Engineer: This site on a Xanthomonadaceae cytochrome c is mostly loops, rich in proline and hydrophobic side chains, with charged residues along one edge. How does a small helical protein cover that greasy surface while satisfying its polar groups?

The target is: MPPVRALLMPASLLFLAACQPAGPRAVASLPPASTSATGGDLLARGEYLVRIAGCNDCHTPGYAESGGKVDKAGWLVGSPMGFHGPWGTTYASNLRLRMQQLTEAQWLEYSANLRTRPIMPDFAVRDMSEEDRRAIYRFVHALGAAGQPAPEALPPGRTPPPPYFGMVLPAPPSPPAAAQ

The starting 76-residue minibinder is: MTFQELLEMYGITTAEQMEEFIKAFREAHSGKDFESYEKKIRKLAAAVLEADDESEREIAVSGFFSALFIFSSRGQ

Predicted complex (target, then binder):
Amino acid sequence: MPPVRALLMPASLLFLAACQPAGPRAVASLPPASTSATGGDLLARGEYLVRIAGCNDCHTPGYAESGGKVDKAGWLVGSPMGFHGPWGTTYASNLRLRMQQLTEAQWLEYSANLRTRPIMPDFAVRDMSEEDRRAIYRFVHALGAAGQPAPEALPPGRTPPPPYFGMVLPAPPSPPAAAQ
Amino acid sequence: MTFQELLEMYGITTAEQMEEFIKAFREAHSGKDFESYEKKIRKLAAAVLEADDESEREIAVSGFFSALFIFSSRGQ
């Protein structure tokens, strides 16, 4: 003898009250927006990700040499340090300028499909969740624009101007004689 | 050129070919302390040889050549 929920919803009470979230459906019908975090939470998350993912190691001049002792004002401004190997010479881009040139939506699409040259581990960026890629954008964008564009990449076979790191590799196997 | 294309340029598909490459790499860096880095390099090399699909291989190959680059560009 339940008091019969009849107290409030006679017969339909159970399935009616429990199974039909009516008007407020507007909320229940949306997939989980990944934006449950507040703006402050995303900024802190973005800073954390930049620190642990190694973005500063290449994109912030002096970061590795100082043991990570570079003020945030100098973070991610790109580097004139060349990364030279069989791919030519690449330079870590200025993310401070890039994040100002992209909207958040453009960054999310760009980073989900990032394909670039050695030595940038673009697969690691693609493997980050959308929310983590958003957090990185918001942190870097909030730092504001700074610095100058990094140098343009050089094609294979051209010696870059200093400074640069060079990859030393053994000579590749000779092709078959008929192929010369 | 990608890291996968670099691996293919050296023709590395077997453990014997990888061993020959690592020995040649070590000889190209004589005078540096390869011994203290060797365990890491060989673990990464094994991951390249053991990768079962393109995604695993991309990660393994990138890790291997990135570690070689770091060793090559730093001092002892």
């Amino acid at each position: 003898m339940p008091p019969v929920r009849a107290l409030l919803m006679p017969a339909s009470l159970l399935f009616l009250a429990a199974c039909q979230p009516a008007g407020p459906r507007a909320v229940a019908s949306l997939p989980p927006a990944s934006t449950s975090a507040t703006g402050g939470d995303l900024l802190a998350r973005g800073e954390y990700l930049v620190r642990i993912a190694g973005c500063n190691d290449c994109h912030t001049p002096g970061y590795a040499e100082s043991g990570g002792k570079v003020d945030k004002a100098g973070w991610l401004v790109g580097s004139p340090m060349g990364f030279h190997g069989p791919w030519g010479t690449t330079y870590a881009s200025n993310l401070r300028l890039r994040m100002q040139q992209l909207t958040e939506a453009q960054w999310l699409e760009y980073s989900a499909n990032l394909r670039t040259r050695p030595i940038m581990p673009d697969f690691a960026v693609r493997d980050m969740s959308e929310e983590d890629r958003r957090a990185i954008y918001r942190f870097v964008h909030a730092l504001g624009a700074a610095g100058q564009p990094a140098p343009e990449a050089l094609p294979p076979g051209r010696t870059p101007p200093p400074p640069y790191f060079g990859m030393v590799l053994p000579a590749p196997p000779s092709p078959p004689a008929a192929a010369q | 050129m990608t890291f996968q294309e670099l691996l293919e340029m050296y023709g590395i598909t077997t453990a014997e070919q990888m061993e020959e490459f690592i020995k040649a790499f070590r000889e190209a860096h004589s005078g540096k302390d390869f011994e203290s880095y060797e365990k890491k390099i060989r673990k990464l090399a094994a991951a390249v040889l053991e990768a079962d699909d393109e995604s695993e291989r991309e990660i393994a190959v990138s890790g291997f050549f990135s570690a070689l680059f770091i060793f090559s560009s730093r001092g002892q």

Analyst: The binder's helices 1 and 2 lie against the target's loops, especially V168 to P173, while helix 4 runs from the target's F123 to its F165. All structures and binding effects here are computed, not measured. Each design is compared with the parent, the best so far.

Engineer: Take M9W/F21M. The binder's M9, in helix 1, touches the target's P172, and its F21, in helix 2, rests on P170.

Analyst: Computed binding goes down sharply, so the parent stays. No reliable pose emerges. Tryptophan may be too bulky, or methionine a poor replacement for a ring against proline, but the two cannot be separated.

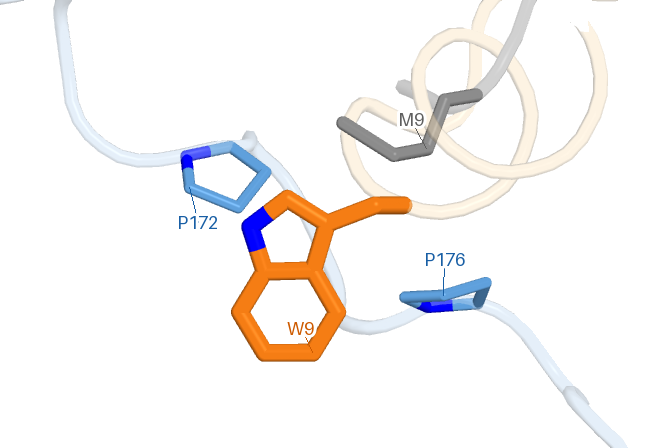
M9W near the target's P172 and P176, with the old side chain gray, the new one orange and target residues blue. In every panel, a dashed line is a polar contact in that particular model; only those that persist from model to model count as bonds in the text.

Engineer: What about I59K/F65L in helix 4? I59 leans on the target's F123, and F65 on M167.

Analyst: It ranks better and becomes the parent. K59 keeps the F123 contact and adds a salt bridge to D127, while L65 still meets M167. Lysine plausibly suits this edge because its hydrocarbon stem covers the ring while its charged tip reaches the acid, though both substitutions may contribute.

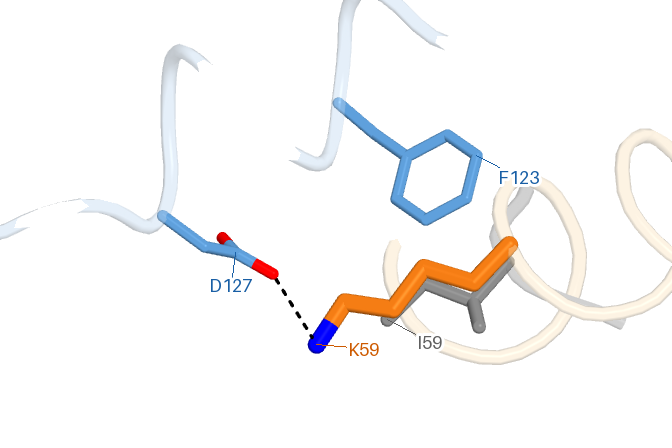
I59K with the target's F123 and D127.

Engineer: And S62H? That serine, also in helix 4, touches only the target's F123.

Analyst: Computed binding goes up a lot, and H62 is carried forward. It retains F123, packs against P121 and hydrogen-bonds to the backbone of I119. The imidazole seems to offer both a flat packing face and a polar nitrogen with more reach than serine's hydroxyl.

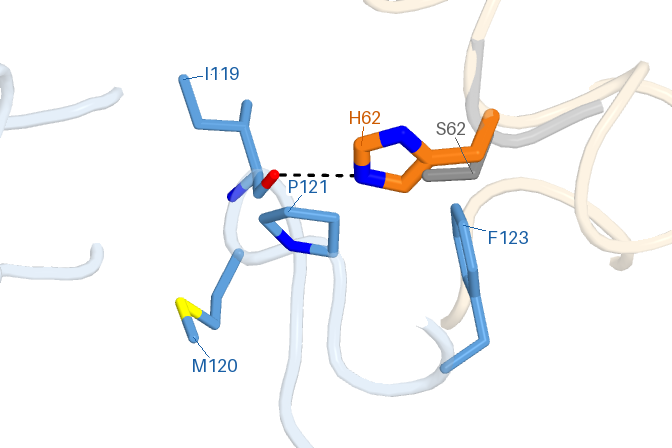
S62H with the target's I119, M120, P121 and F123.

Engineer: How does K59L/S73Y fare? K59 contacts the target's F123 and D127, and S73, at the far end of helix 4, meets F165.

Analyst: The pair is expected to hurt and is dropped. L59 keeps F123 and Y73 keeps F165, and the binder's F69 gains G166. The lost salt bridge is a likely cost, although the tyrosine could share the blame.

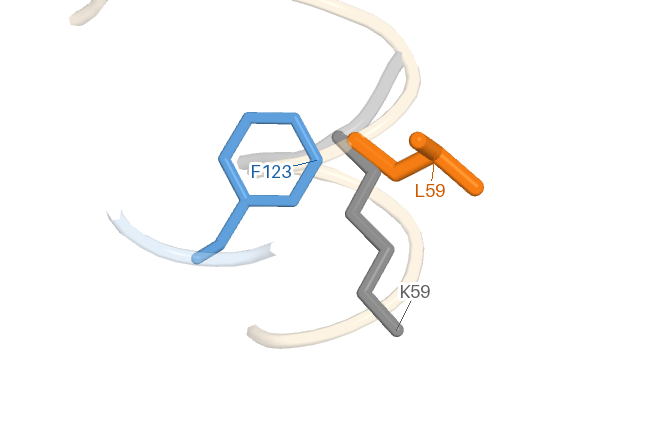
K59L beside the target's F123, with the old binder overlaid on the new pose.

Engineer: Consider M1I/L6G. The binder's N-terminal M1 touches the target's P86 and W87, and L6, in helix 1, touches both plus L169.

Analyst: This ranks far worse, with no dependable placement on the target. Glycine removes a side chain spanning two target loops and tends to destabilize helices, which may explain it. The effect of M1I alone is unknown.

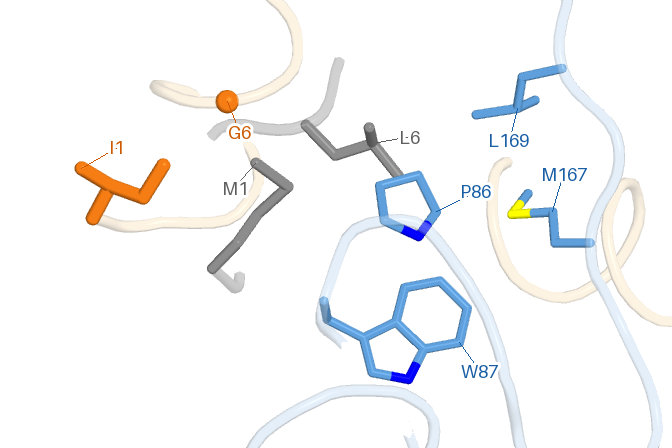
M1I/L6G overlaid on the earlier pose, with the target's P86, W87, M167 and L169.

Engineer: What does E58W do? This helix 4 glutamate forms salt bridges with the target's R115 and R126 and touches F123, but lies near the like-charged D122.

Analyst: It is predicted to be very harmful. W58 only grazes F123, and the salt bridges vanish. Pairing with the arginines apparently outweighs any repulsion from D122.

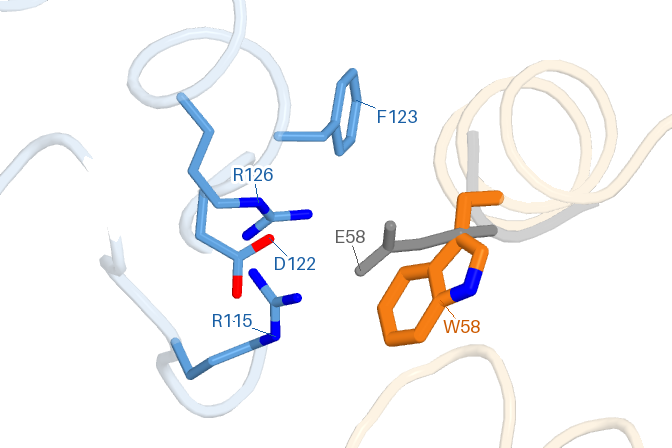
E58W among the target's R115, D122, F123 and R126.

Engineer: And L65F/G75E? L65 sits against the target's M167, while G75, in the binder's tail, has no lasting contact.

Analyst: Computed binding is about unchanged, so the parent stands. F65 meets M167 too, and E75 finds no steady partner. Elsewhere, the binder's Y10 gains L169 and its L6 loses W87. Either hydrophobe seems acceptable at 65, which hints that I59K drove the earlier gain.

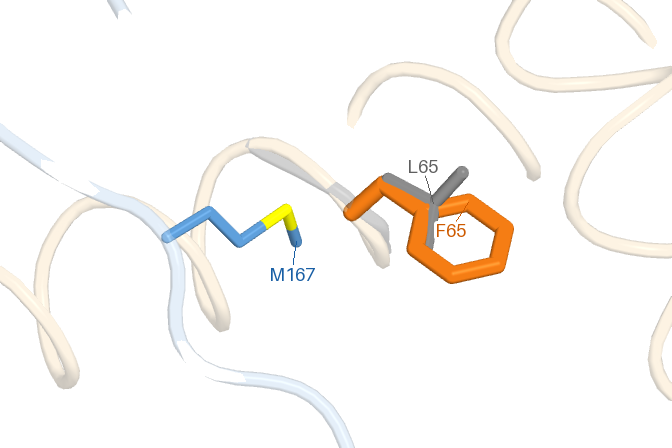
L65F against the target's M167.

Engineer: Take Y10M in helix 1. The tyrosine lies along the target's P170, A171, P172 and P173 and hydrogen-bonds to the P170 backbone.

Analyst: Computed binding goes down steeply. M10 reaches only L169, and the hydrogen bond is gone. The binder's M9 gains P86, but M1 and F3 lose W87, and L6 loses L169. Tyrosine's ring and hydroxyl probably position this whole end of the binder.

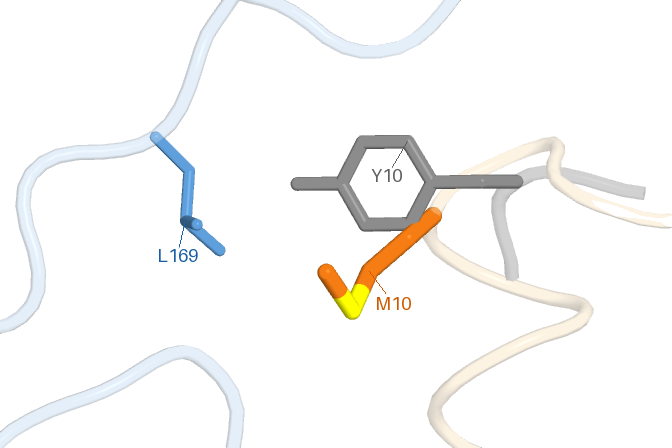
Y10M beside the target's L169, with the old binder overlaid on the new pose.

Engineer: What of L6A/A28R? L6 spans the target's P86, W87 and L169, and A28, in helix 2, just brushes V168.

Analyst: It ranks much worse, and the pose is uncertain. Alanine favors helices, so lost hydrophobic bulk at 6 would explain both this and the glycine design better than helix disruption. The arginine may also interfere.

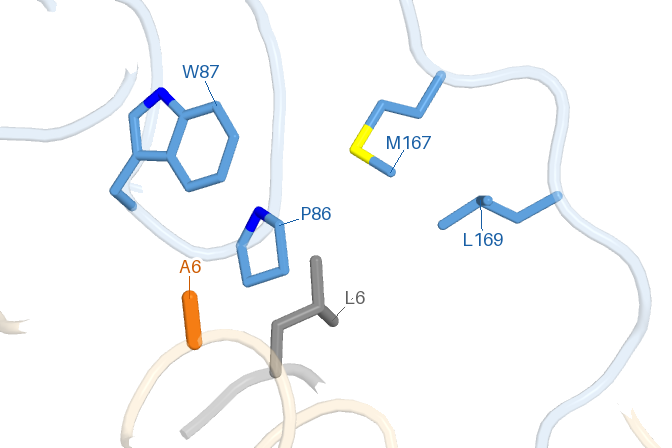
L6A with the target's P86, W87, M167 and L169.

Engineer: How about H62A/S73E? H62 engages the target's I119 backbone, P121 and F123, and S73 touches F165.

Analyst: These are expected to hurt badly. A62 keeps only F123, while E73 still meets F165 and the binder's F69 picks up G166. Losing histidine's hydrogen bond and proline contact is the likely cause, though a charge beside F165 may add to it.

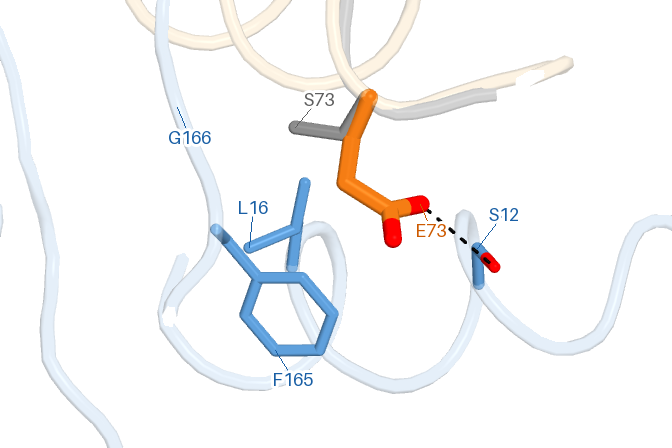
S73E with the target's S12, L16, F165 and G166, the old binder overlaid on the new pose.

Engineer: And Y10K, replacing the tyrosine that lines the target's P170 to P173 and bonds to its backbone?

Analyst: The predicted harm is large. K10 barely reaches L169 and P170, while the binder's L6 loses W87 and M9 loses P172. Like methionine, lysine is long and flexible, and neither seems able to replace a ring against these prolines.

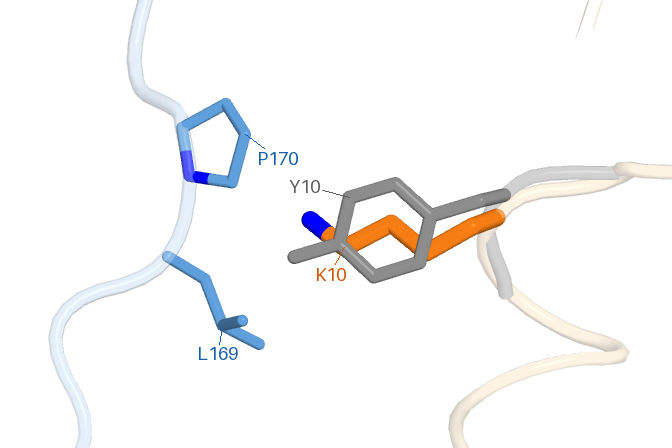
Y10K near the target's L169 and P170, with the old binder overlaid on the new pose.

Engineer: K59I/H62S restores two starting residues. K59 currently contacts the target's F123 and D127, and H62 contacts I119, P121 and F123.

Analyst: Computed binding goes far down. Both replacements touch only F123, without the salt bridge or backbone hydrogen bond. Covering that ring appears insufficient to match the parent.

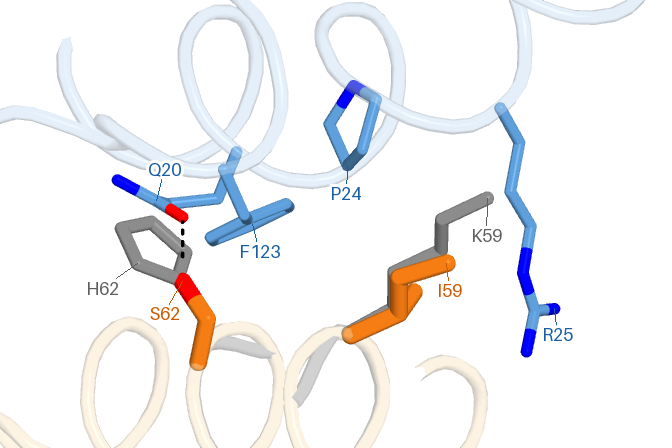
K59I/H62S with the target's Q20, P24, R25 and F123, the old binder overlaid on the new pose.

Engineer: What about M9K/K59I? M9 rests on the target's P172, and K59 on F123 while pairing with D127.

Analyst: That ranks far below the parent. K9 hardly touches P172, I59 keeps only F123, and the binder's F3 loses I119. Weaker proline packing and the missing salt bridge could both matter.

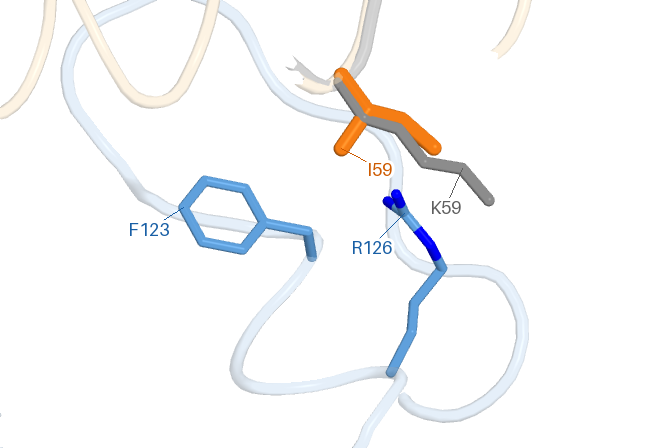
K59I near the target's F123 and R126, with the old binder overlaid on the new pose.

Engineer: Consider K59L/L68H. K59 has those same F123 and D127 contacts, and L68, also in helix 4, skims the target's M167 and L169.

Analyst: It is predicted to be strongly harmful, and no trustworthy pose results. Leucine cannot pair with D127, but the earlier K59L design fell less, so a polar histidine in these greasy surroundings may carry an extra cost.

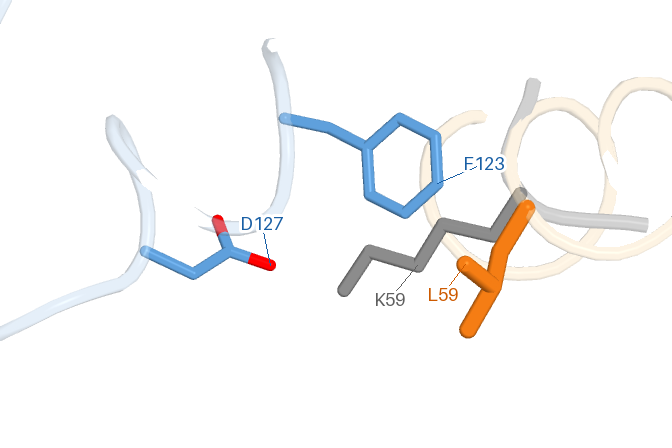
K59L overlaid on the earlier pose, with the target's F123 and D127.

Engineer: And F25L/H29N in helix 2? F25 covers the target's L169 and P170, and H29 touches V168.

Analyst: This is expected to help, and it becomes the parent. L25 keeps only P170, while N29 retains V168 and adds a hydrogen bond to its backbone. The binder's S72 shifts its packing from M167 to V168. The amide's new bond is a plausible reason, though neither substitution is isolated.

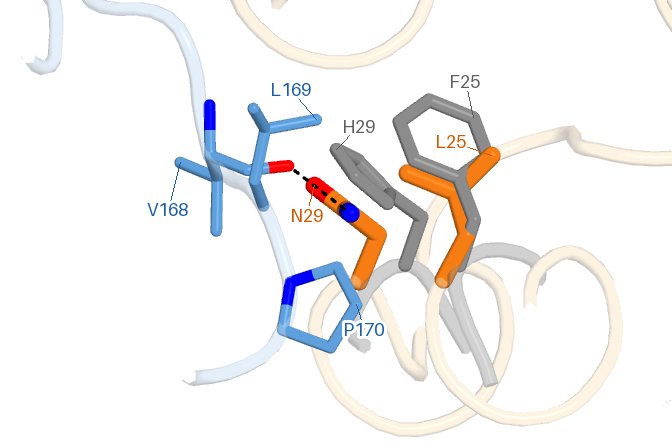
F25L/H29N along the target's V168, L169 and P170.

Engineer: How does F3I/L6K do in helix 1? F3 meets the target's W87, P118 and I119, and L6 meets P86, W87 and L169.

Analyst: Computed binding goes down heavily, with no credible pose. Lysine would bring a charge into a hydrophobic cluster, and isoleucine offers less surface than phenylalanine. Either could be responsible.

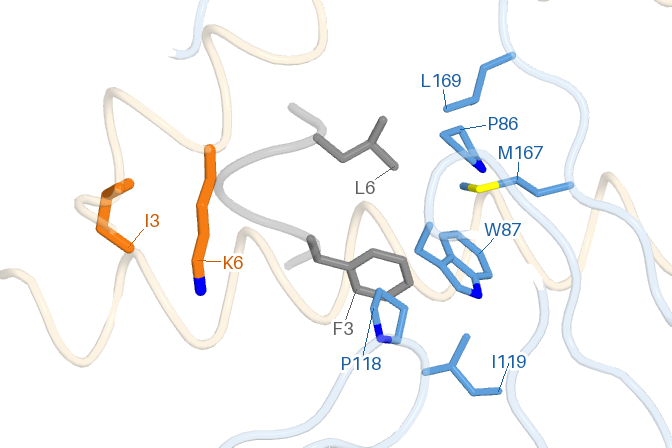
F3I/L6K overlaid on the earlier pose, with the target's P86, W87, P118, I119, M167 and L169.

Engineer: What about K23E/L65M? K23, in helix 2, has no stable target contact, and L65 touches the target's M167.

Analyst: The pair is predicted to be harmless but brings no clear gain, so it is not kept. E23 also lacks a partner, M65 lightly brushes M167 and L169, and the binder's L25 regains L169. Position 65 again looks tolerant.

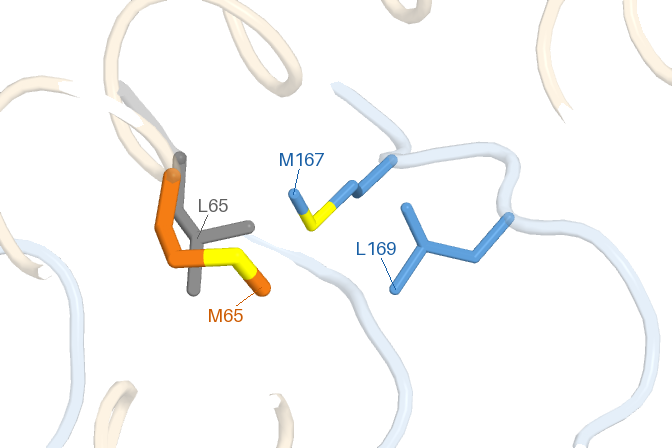
L65M near the target's M167 and L169.

Engineer: Which design is best overall?

Analyst: The one carrying F25L/H29N/I59K/S62H/F65L, which ranks far better than the start and has a confidently predicted interface.

Its sequence is: MTFQELLEMYGITTAEQMEEFIKALREANSGKDFESYEKKIRKLAAAVLEADDESEREKAVHGFLSALFIFSSRGQ

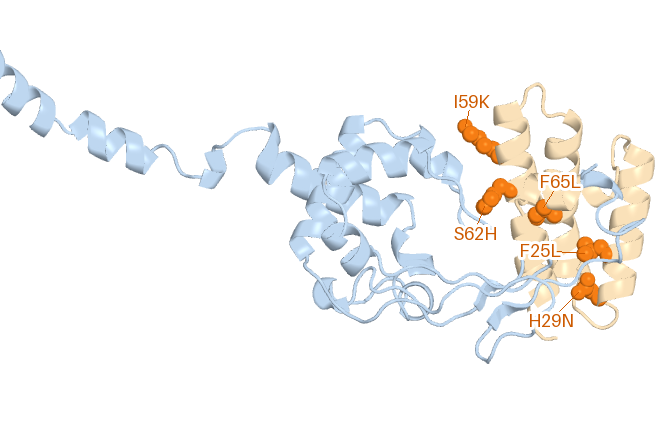
The final complex, with the target pale blue, the binder pale orange and side chains that differ from the start as orange spheres.

Engineer: So what does this target want from a binder?

Analyst: The predictions favor hydrophobic packing combined with well-placed polar groups. Single substitutions give the clearest evidence: the binder needs tyrosine at 10 along the target's prolines, an acid at 58 facing R115 and R126, and histidine at 62 reaching the I119 backbone. Paired substitutions support lysine at 59 for D127, asparagine at 29 for the V168 backbone alongside L25, and sizeable hydrophobes at 3, 6, 9 and 21. The binder's F69 packs among the target's F83, W87, I119, F165 and M167, but is never varied. Position 65 accepts leucine, phenylalanine or methionine.

The predictions argue against shrinking or charging the hydrophobic contacts in helix 1, replacing Y10 with a flexible chain, and trading helix 4's salt bridges or hydrogen bond for hydrophobic contact alone.